Target, a glyoxalase/fosfomycin resistance/dioxygenase domain-containing protein from Bacillota: MLNPQLYLNGDCCKAIELYQKAFNATTDSIMYDPDKEPQKFVIHAEMHILGQRVMFSDYGGNKEHSSDSILELVATFDNETVLREAYQIMKDESTTITPIGPVFFSPCMVQFVDKFGVRWCFMV

Starting minibinder, 90 residues: SLSIPEIERMAEGAVAEILEKQGQDSVKDLFGELYKRGMNAVQNGSEEAKREGREILRALAYHYRAFNKVAKVDDEEVNSRIEEIEKYVN

In silico complex, binder last:
């Protein structure tokens, strides 16, 4: 099984909160670094997003975000309504690559980089 | 900052949750991957990677001790890894 691992350099808790809301996702585990309190600095966390395990750490992350990412997380939604609801939550402070709308292979798609630097494609 | 007892309770809570949901093998796999990452960083990394590796390993030692306590075991591999961690973080 292949699982994405996101290195968010201090932003894991904020990203987990955003993804919980956007995807109605569950957090399986969070392991904090207690020596970083009051900062909730995540050693390791796991959640399921649309059935996919996604892992997180605040350690080892790049302090600069690159616009030349070769990696994109493709989220396939059951219908346009759920896609648009998720995107409405995710789009704040995001950078749009392809605006939301129909494309030749999907009735609704959007590509963007979220506020944490993660590149997404949402499609039906 | 948390006191030592607060840190220990945090680690015990985290371990107990993973043990309950996923079992001992899942806890060992997770902690084993963190151990390999932390040890590689402190042995082979840049000065920044070594610093981060020591932080990971220090936190992991609390969770390994919590694993033995919560699972009510005296696991030989866990004990060996705690001992190895202490060479780098103390």
């Amino acid at each position: 099984m292949l699982n994405p691992q996101l290195y968010l350099n201090g932003d894991c808790c904020k990203a987990i909160e955003l993804y919980q809301k956007a995807f109605n996702a569950t957090t399986d585990s969070i392991m904090y670094d207690p020596d970083k309190e009051p900062q909730k600095f995540v050693i390791h966390a796991e959640m399921h997003i649309l059935g996919q395990r996604v892992m997180f750490s605040d350690y080892g992350g790049n302090k600069e975000h690159s616009s030349d990412s070769i990696l994109e997380l493709v989220a396939t939604f059951d219908n346009e309504t759920v896609l648009r609801e998720a995107y409405q939550i995710m789009k704040d402070e995001s950078t749009t690559i392809t605006p939301i709308g129909p494309v030749f292979f999907s009735p609704c798609m959007v590509q963007f980089v979220d506020k944490f630097g993660v590149r997404w494609c949402f499609m039906v | 900052s948390l006191s030592i007892p607060e840190i220990e309770r945090m680690a015990e809570g985290a371990v107990a949750e993973i043990l309950e949901k996923q079992g001992q093998d899942s806890v060992k796999d997770l902690f084993g991957e963190l151990y390999k990452r932390g040890m590689n960083a402190v042995q082979n990394g840049s000065e920044e990677a070594k610093r981060e590796g020591r932080e990971i390993l220090r936190a992991l030692a609390y969770h390994y001790r919590a694993f033995n306590k919560v699972a009510k075991v005296d696991d030989e591999e866990v004990n060996s890894r705690i001992e190895e961690i202490e060479k780098y973080v103390n």

The target site combines strands bearing nonpolar M31 and I43 and polar S29, H44 and E46 with a short helix at P34, set among charged residues, and a loop carrying Y59. The binder meets it with three helices. All structures and changes in binding here come from computation, not measurement.

What happens with F31L in helix 2 and H63W in helix 3?

Prediction: The design ranks lower than the start. Both original side chains rest against target M31. Shrinking one and enlarging the other may spoil that fit, but the variant cannot be placed reliably.

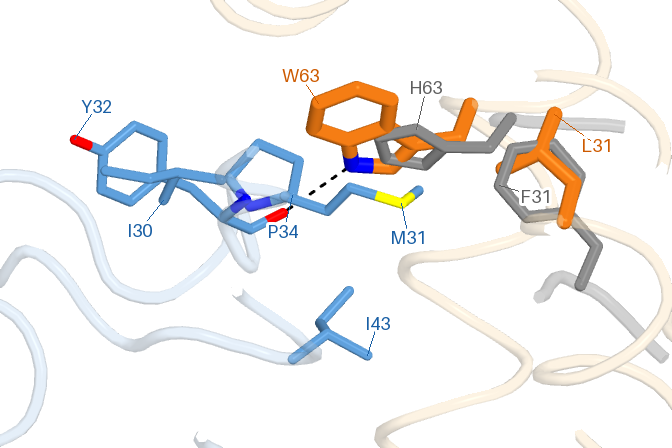
F31L and H63W near target M31 and I43, with old side chains gray, new ones orange and target residues blue. Dashes in these pictures mark polar contacts in a single prediction; only those that persist from model to model count as bonds in the text.

How do S26Y and L34V, both in helix 2, fare?

Prediction: The design ranks far better and becomes the parent. Binder S26 has no stable contact, whereas the longer tyrosine lies against target S29 and hydrogen-bonds to S29 and E46. Valine keeps leucine's contacts with target M31 and H44 but gives up I43, while binder L30 gains M31. The hydrogen bonds plausibly help, though either change could contribute.

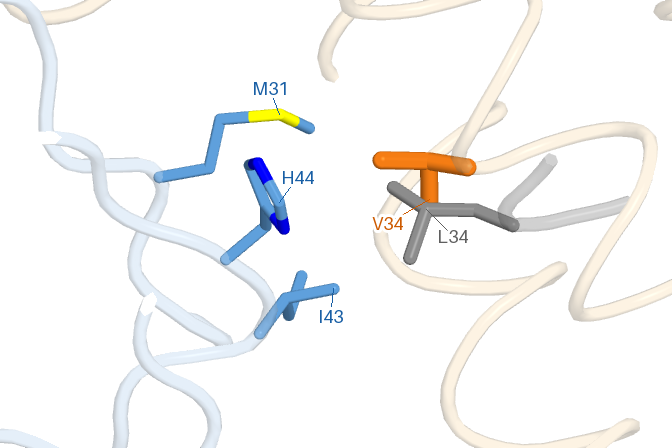
L34V beside target M31, I43 and H44.

What about S1Y at the binder's N terminus, with L30K in helix 2?

Prediction: This is a far poorer predicted binder. Binder S1 only grazes target E37, but L30 sits on target M31 and H44. Putting a charge there is the likelier problem, although the variant's placement is uncertain.

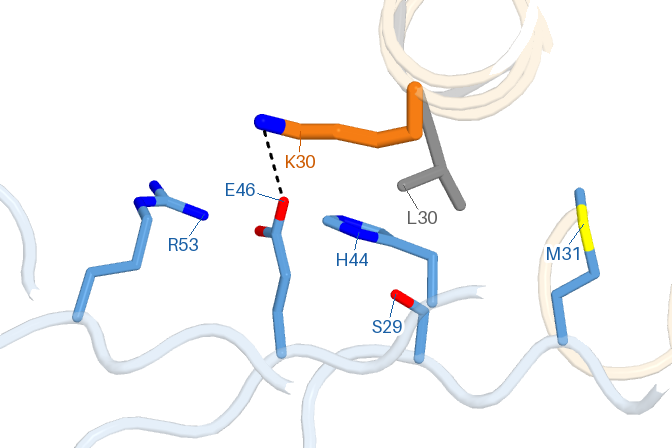
L30K among target M31, H44, E46 and R53.

What follows from L2Q in the opening loop, with L30E?

Prediction: The pair greatly underperforms in silico. Glutamine preserves the contact with target E37. Glutamate hydrogen-bonds to target S29 and still touches H44, but leaves M31 and approaches negatively charged E46. Lost packing and repulsion probably outweigh the new bond.

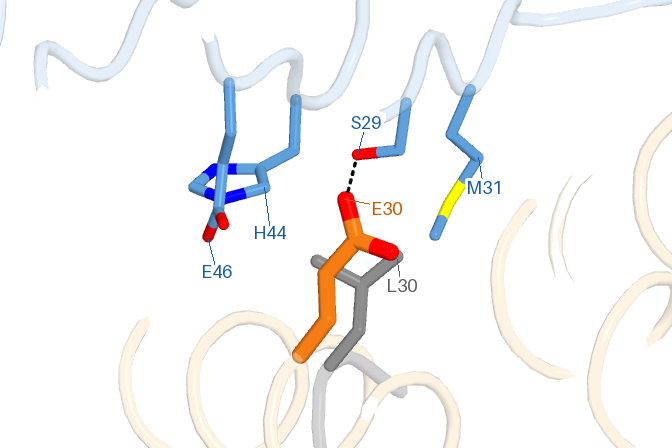
L30E with target S29, M31, H44 and E46.

What does Y26A do alone?

Prediction: It is predicted to impair binding severely. Alanine cannot supply tyrosine's hydrogen bonds to target S29 and E46, and no dependable bound arrangement emerges. This single change supports a real contribution from the tyrosine.

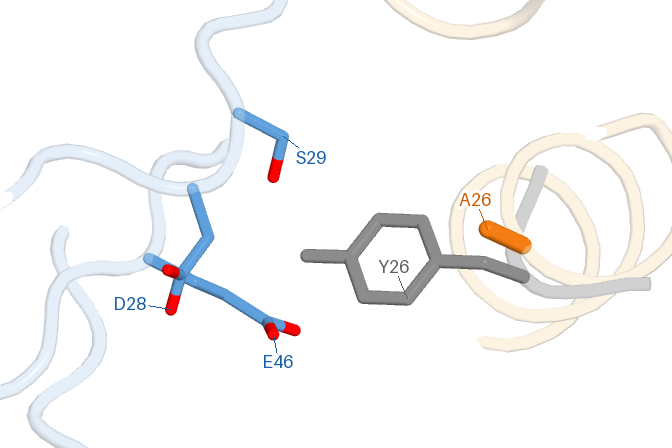
Y26A near target D28, S29 and E46.

Where does A11V, in helix 1, rank?

Prediction: It ranks higher and is carried forward. Alanine makes no lasting contact, while valine's two extra methyl groups reach target P34, whose ring suits a nonpolar partner. Binder L30 also gains contact with target E46.

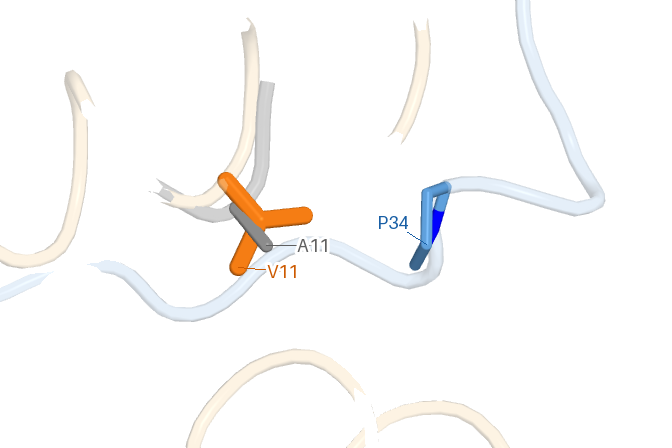
A11V beside target P34.

How do A59N and L60V affect helix 3's side of the interface?

Prediction: The design ranks far worse. Asparagine retains alanine's contacts with target D33 and I43 and adds a hydrogen bond to D33, while valine loses leucine's faint touch on M31 and I43. Binder V11 leaves target P34, and binder R37 and E55 each lose an interaction with target Y59, suggesting that the helices are displaced.

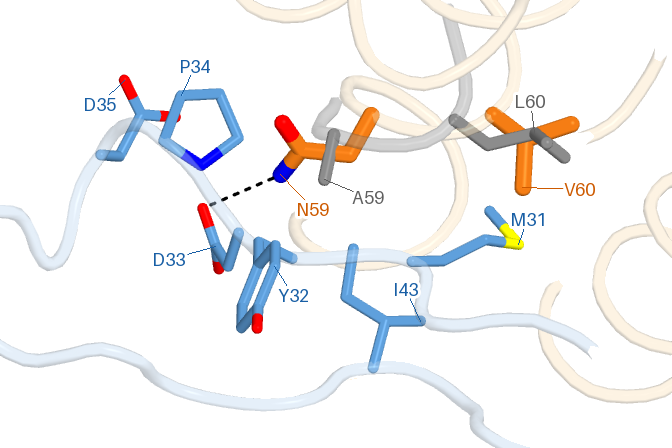
A59N and L60V near target M31, D33 and I43.

What if lysines enter helices 1 and 2, as I7K and Y26K?

Prediction: The ranking is about the same, and the parent stays. Binder K7 touches target P34, as isoleucine does, and adds a salt bridge to D35. Binder K26 loses the tyrosine's contacts. A gain may offset a loss, or lysine may be better tolerated than alanine at position 26.

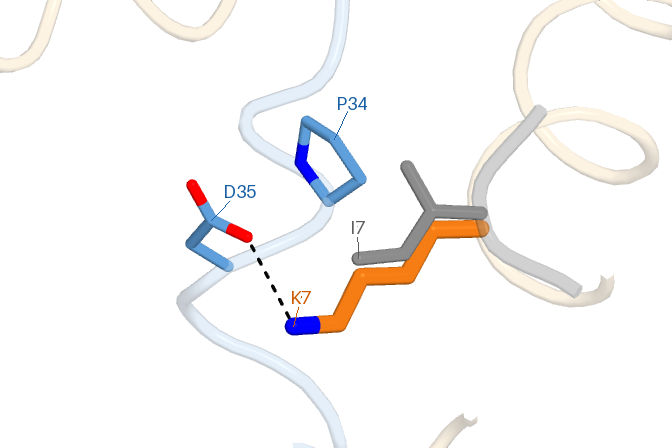
I7K beside target P34 and D35.

How does L30K fare alongside E52I in helix 3?

Prediction: The design ranks lower. Lysine forms a salt bridge with target E46, but abandons M31 and H44 and nears the target's positive R53. Position 52 stays against target Y59, while binder R37 loses hydrogen bonds. The salt bridge seems a poor exchange for leucine's packing.

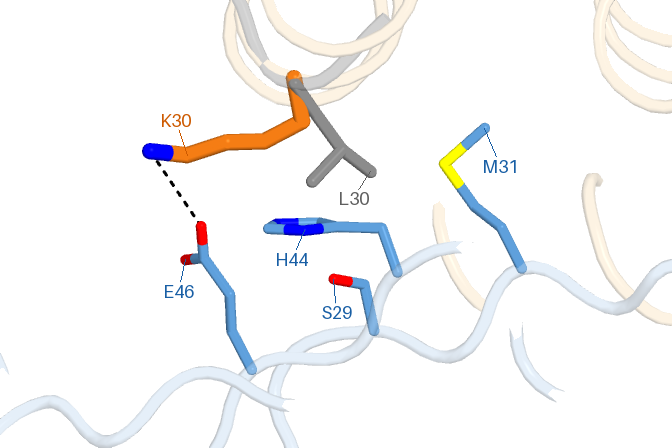
L30K with target S29, M31, H44 and E46.

Does Q22M, in helix 1, alter the ranking?

Prediction: It ranks about level with the parent and is not kept. Glutamine's hydrogen bond to the backbone of target D28 gives way to methionine packing on that residue, apparently an even trade.

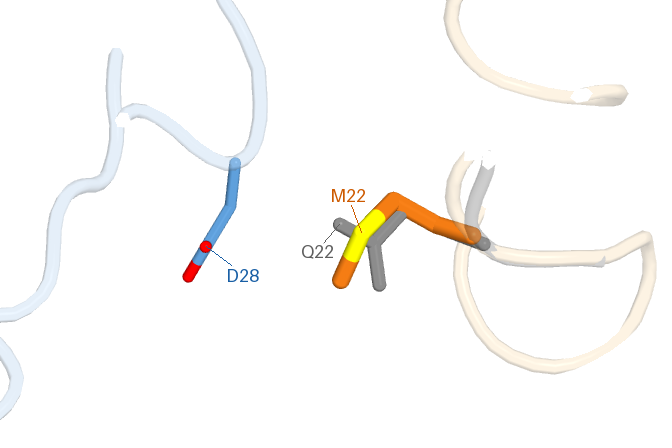
Q22M next to target D28.

What comes of L30V?

Prediction: The design ranks far lower, with no trustworthy model of the complex. Valine is still nonpolar, but is shorter and branches nearer the backbone. It probably cannot span target M31, H44 and E46 as leucine does.

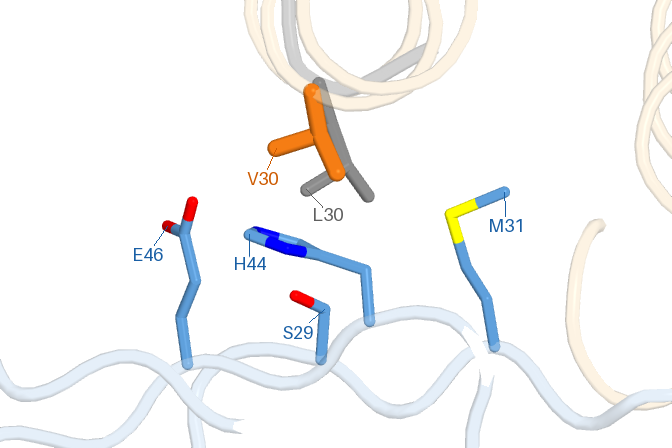
L30V laid onto the parent's pose, near target M31, H44 and E46.

How do V34L and A59I compare with the parent?

Prediction: They make a much poorer predicted binder. Leucine, like valine, touches target M31 and H44. Isoleucine adds target P34 to alanine's contacts, but binder V11 loses P34, and binder Q22 and L30 also lose interactions. Crowding at position 59 is plausible, though the leucine may share responsibility.

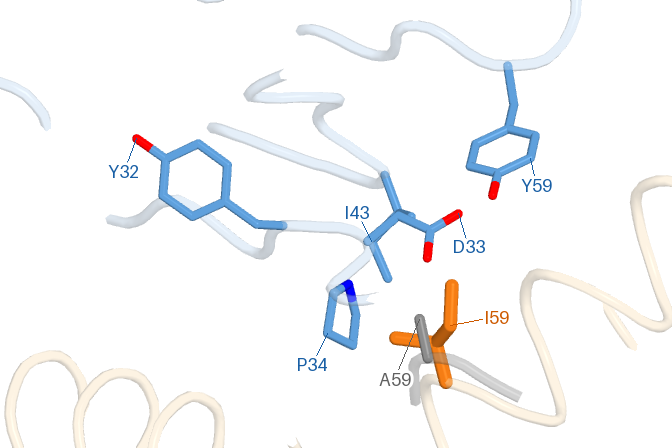
A59I among target D33, P34 and I43.

What about M10K in helix 1, with H63F?

Prediction: Predicted binding is essentially unchanged, and neither change is kept. Lysine trades methionine's packing on target P34 and E37 for a salt bridge with E37. Phenylalanine lies against target M31 as histidine does, so either ring may serve.

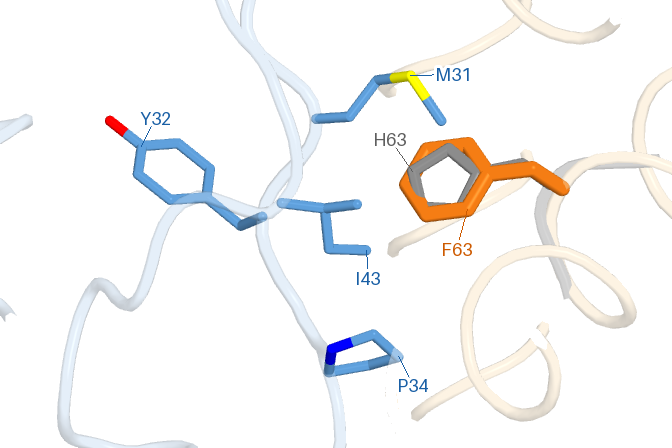
H63F near target M31, Y32, P34 and I43.

What happens when I7K is paired with E52M?

Prediction: The design outperforms the parent in silico and replaces it. Lysine again touches target P34 and pairs with D35, a setting suited to its hydrocarbon stem and charged tip. Methionine offers target Y59 an uncharged neighbour in place of glutamate. The gain comes despite binder R37 losing hydrogen bonds to target S57 and Y59, and cannot be assigned to either change alone.

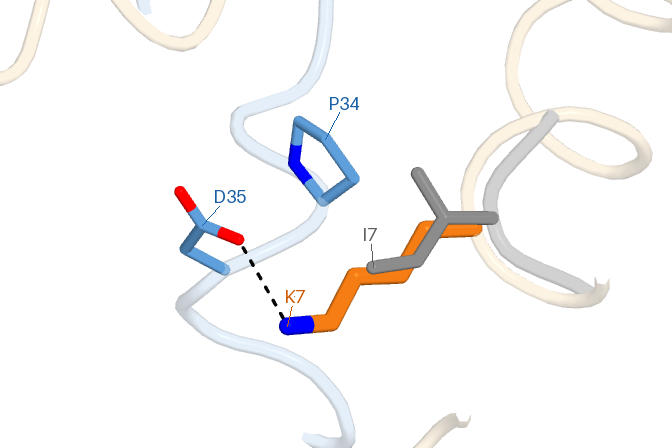
I7K with target P34 and D35.

What is the effect of E55L, in helix 3?

Prediction: It ranks about the same, so glutamate stays. Leucine still rests on target Y59 but forfeits a hydrogen bond to it and a salt bridge to target K36. Relief of repulsion from target D33, and a new salt bridge between binder R58 and target D35, may compensate.

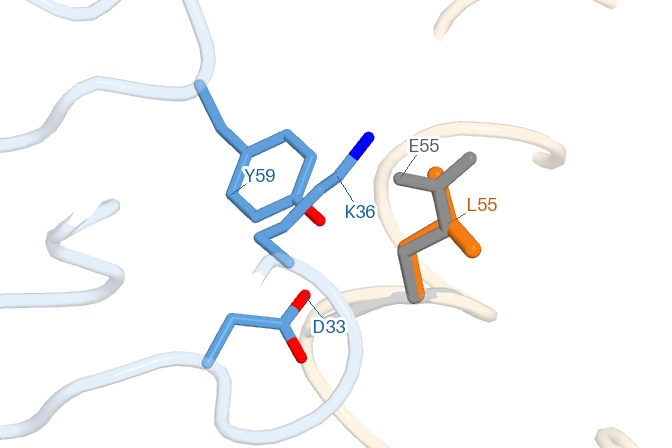
E55L among target D33, K36 and Y59.

Where does A59M rank?

Prediction: It ranks far worse. Methionine reaches beyond target D33 and I43 to P34 and D35, while binder Y62 loses its contact with P34. This isolated change suggests that the space suits only a small side chain, in keeping with the asparagine and isoleucine designs.

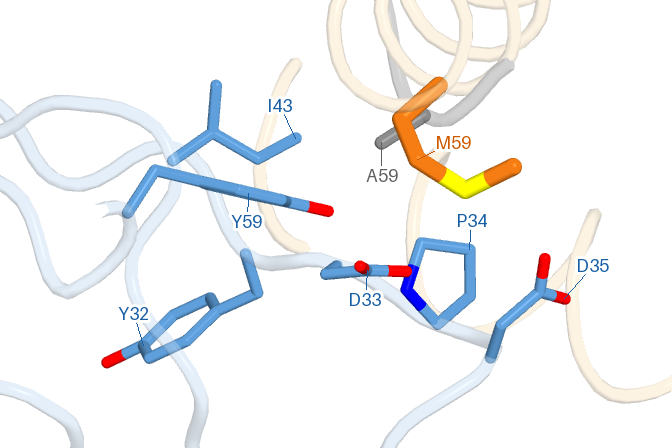
A59M among target D33, P34, D35 and I43.

How do I56L and H63L, both in helix 3, fare?

Prediction: Together they are predicted to impair binding greatly. Position 56 still meets target Y59, and position 63 keeps target M31 and adds I43. Binder R58 gains salt bridges, but binder V34 loses target M31 and H44, and binder L30 loses target E46. Reshaping helix 3 may lift helix 2 from the strands.

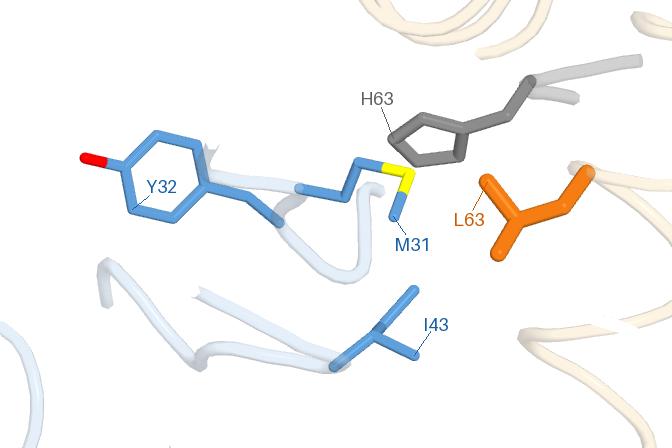
H63L near target M31, Y32 and I43.

The best design carries I7K, A11V, S26Y, L34V and E52M, and ranks far better than the start, with a confidently predicted interface: SLSIPEKERMVEGAVAEILEKQGQDYVKDLFGEVYKRGMNAVQNGSEEAKRMGREILRALAYHYRAFNKVAKVDDEEVNSRIEEIEKYVN

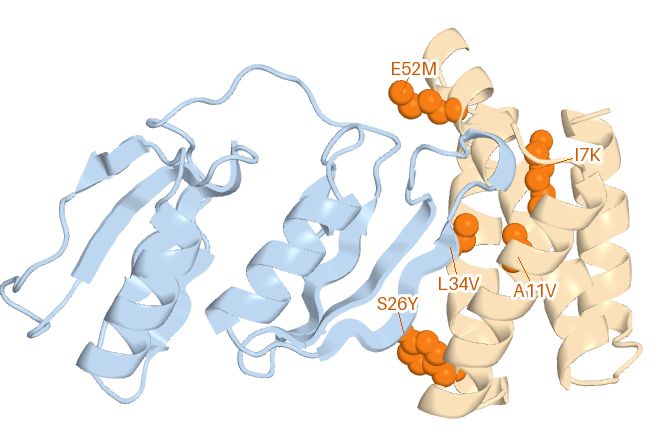
The final complex, with the target pale blue, the binder pale orange and side chains that differ from the start as orange spheres.

The predictions favor a helix 2 seated on the target's strands, with leucine at binder position 30 covering target M31 and H44, and tyrosine at 26 hydrogen-bonding to target S29 and E46. Binder F31, V34 and H63 complete the packing around target M31. Near target P34, they favor valine at binder position 11 and a small alanine at 59. Lysine at 7, facing target D35, and methionine at 52, on target Y59, are favored as a pair. Binder positions 22 and 55 tolerate the nonpolar replacements tried.

The changes to avoid are a charged or shorter side chain at binder position 30, alanine at 26, added bulk at 59, and the pairs F31L with H63W and I56L with H63L. Extra local contacts appear to offer little when they unseat the packing on target M31, H44 or P34.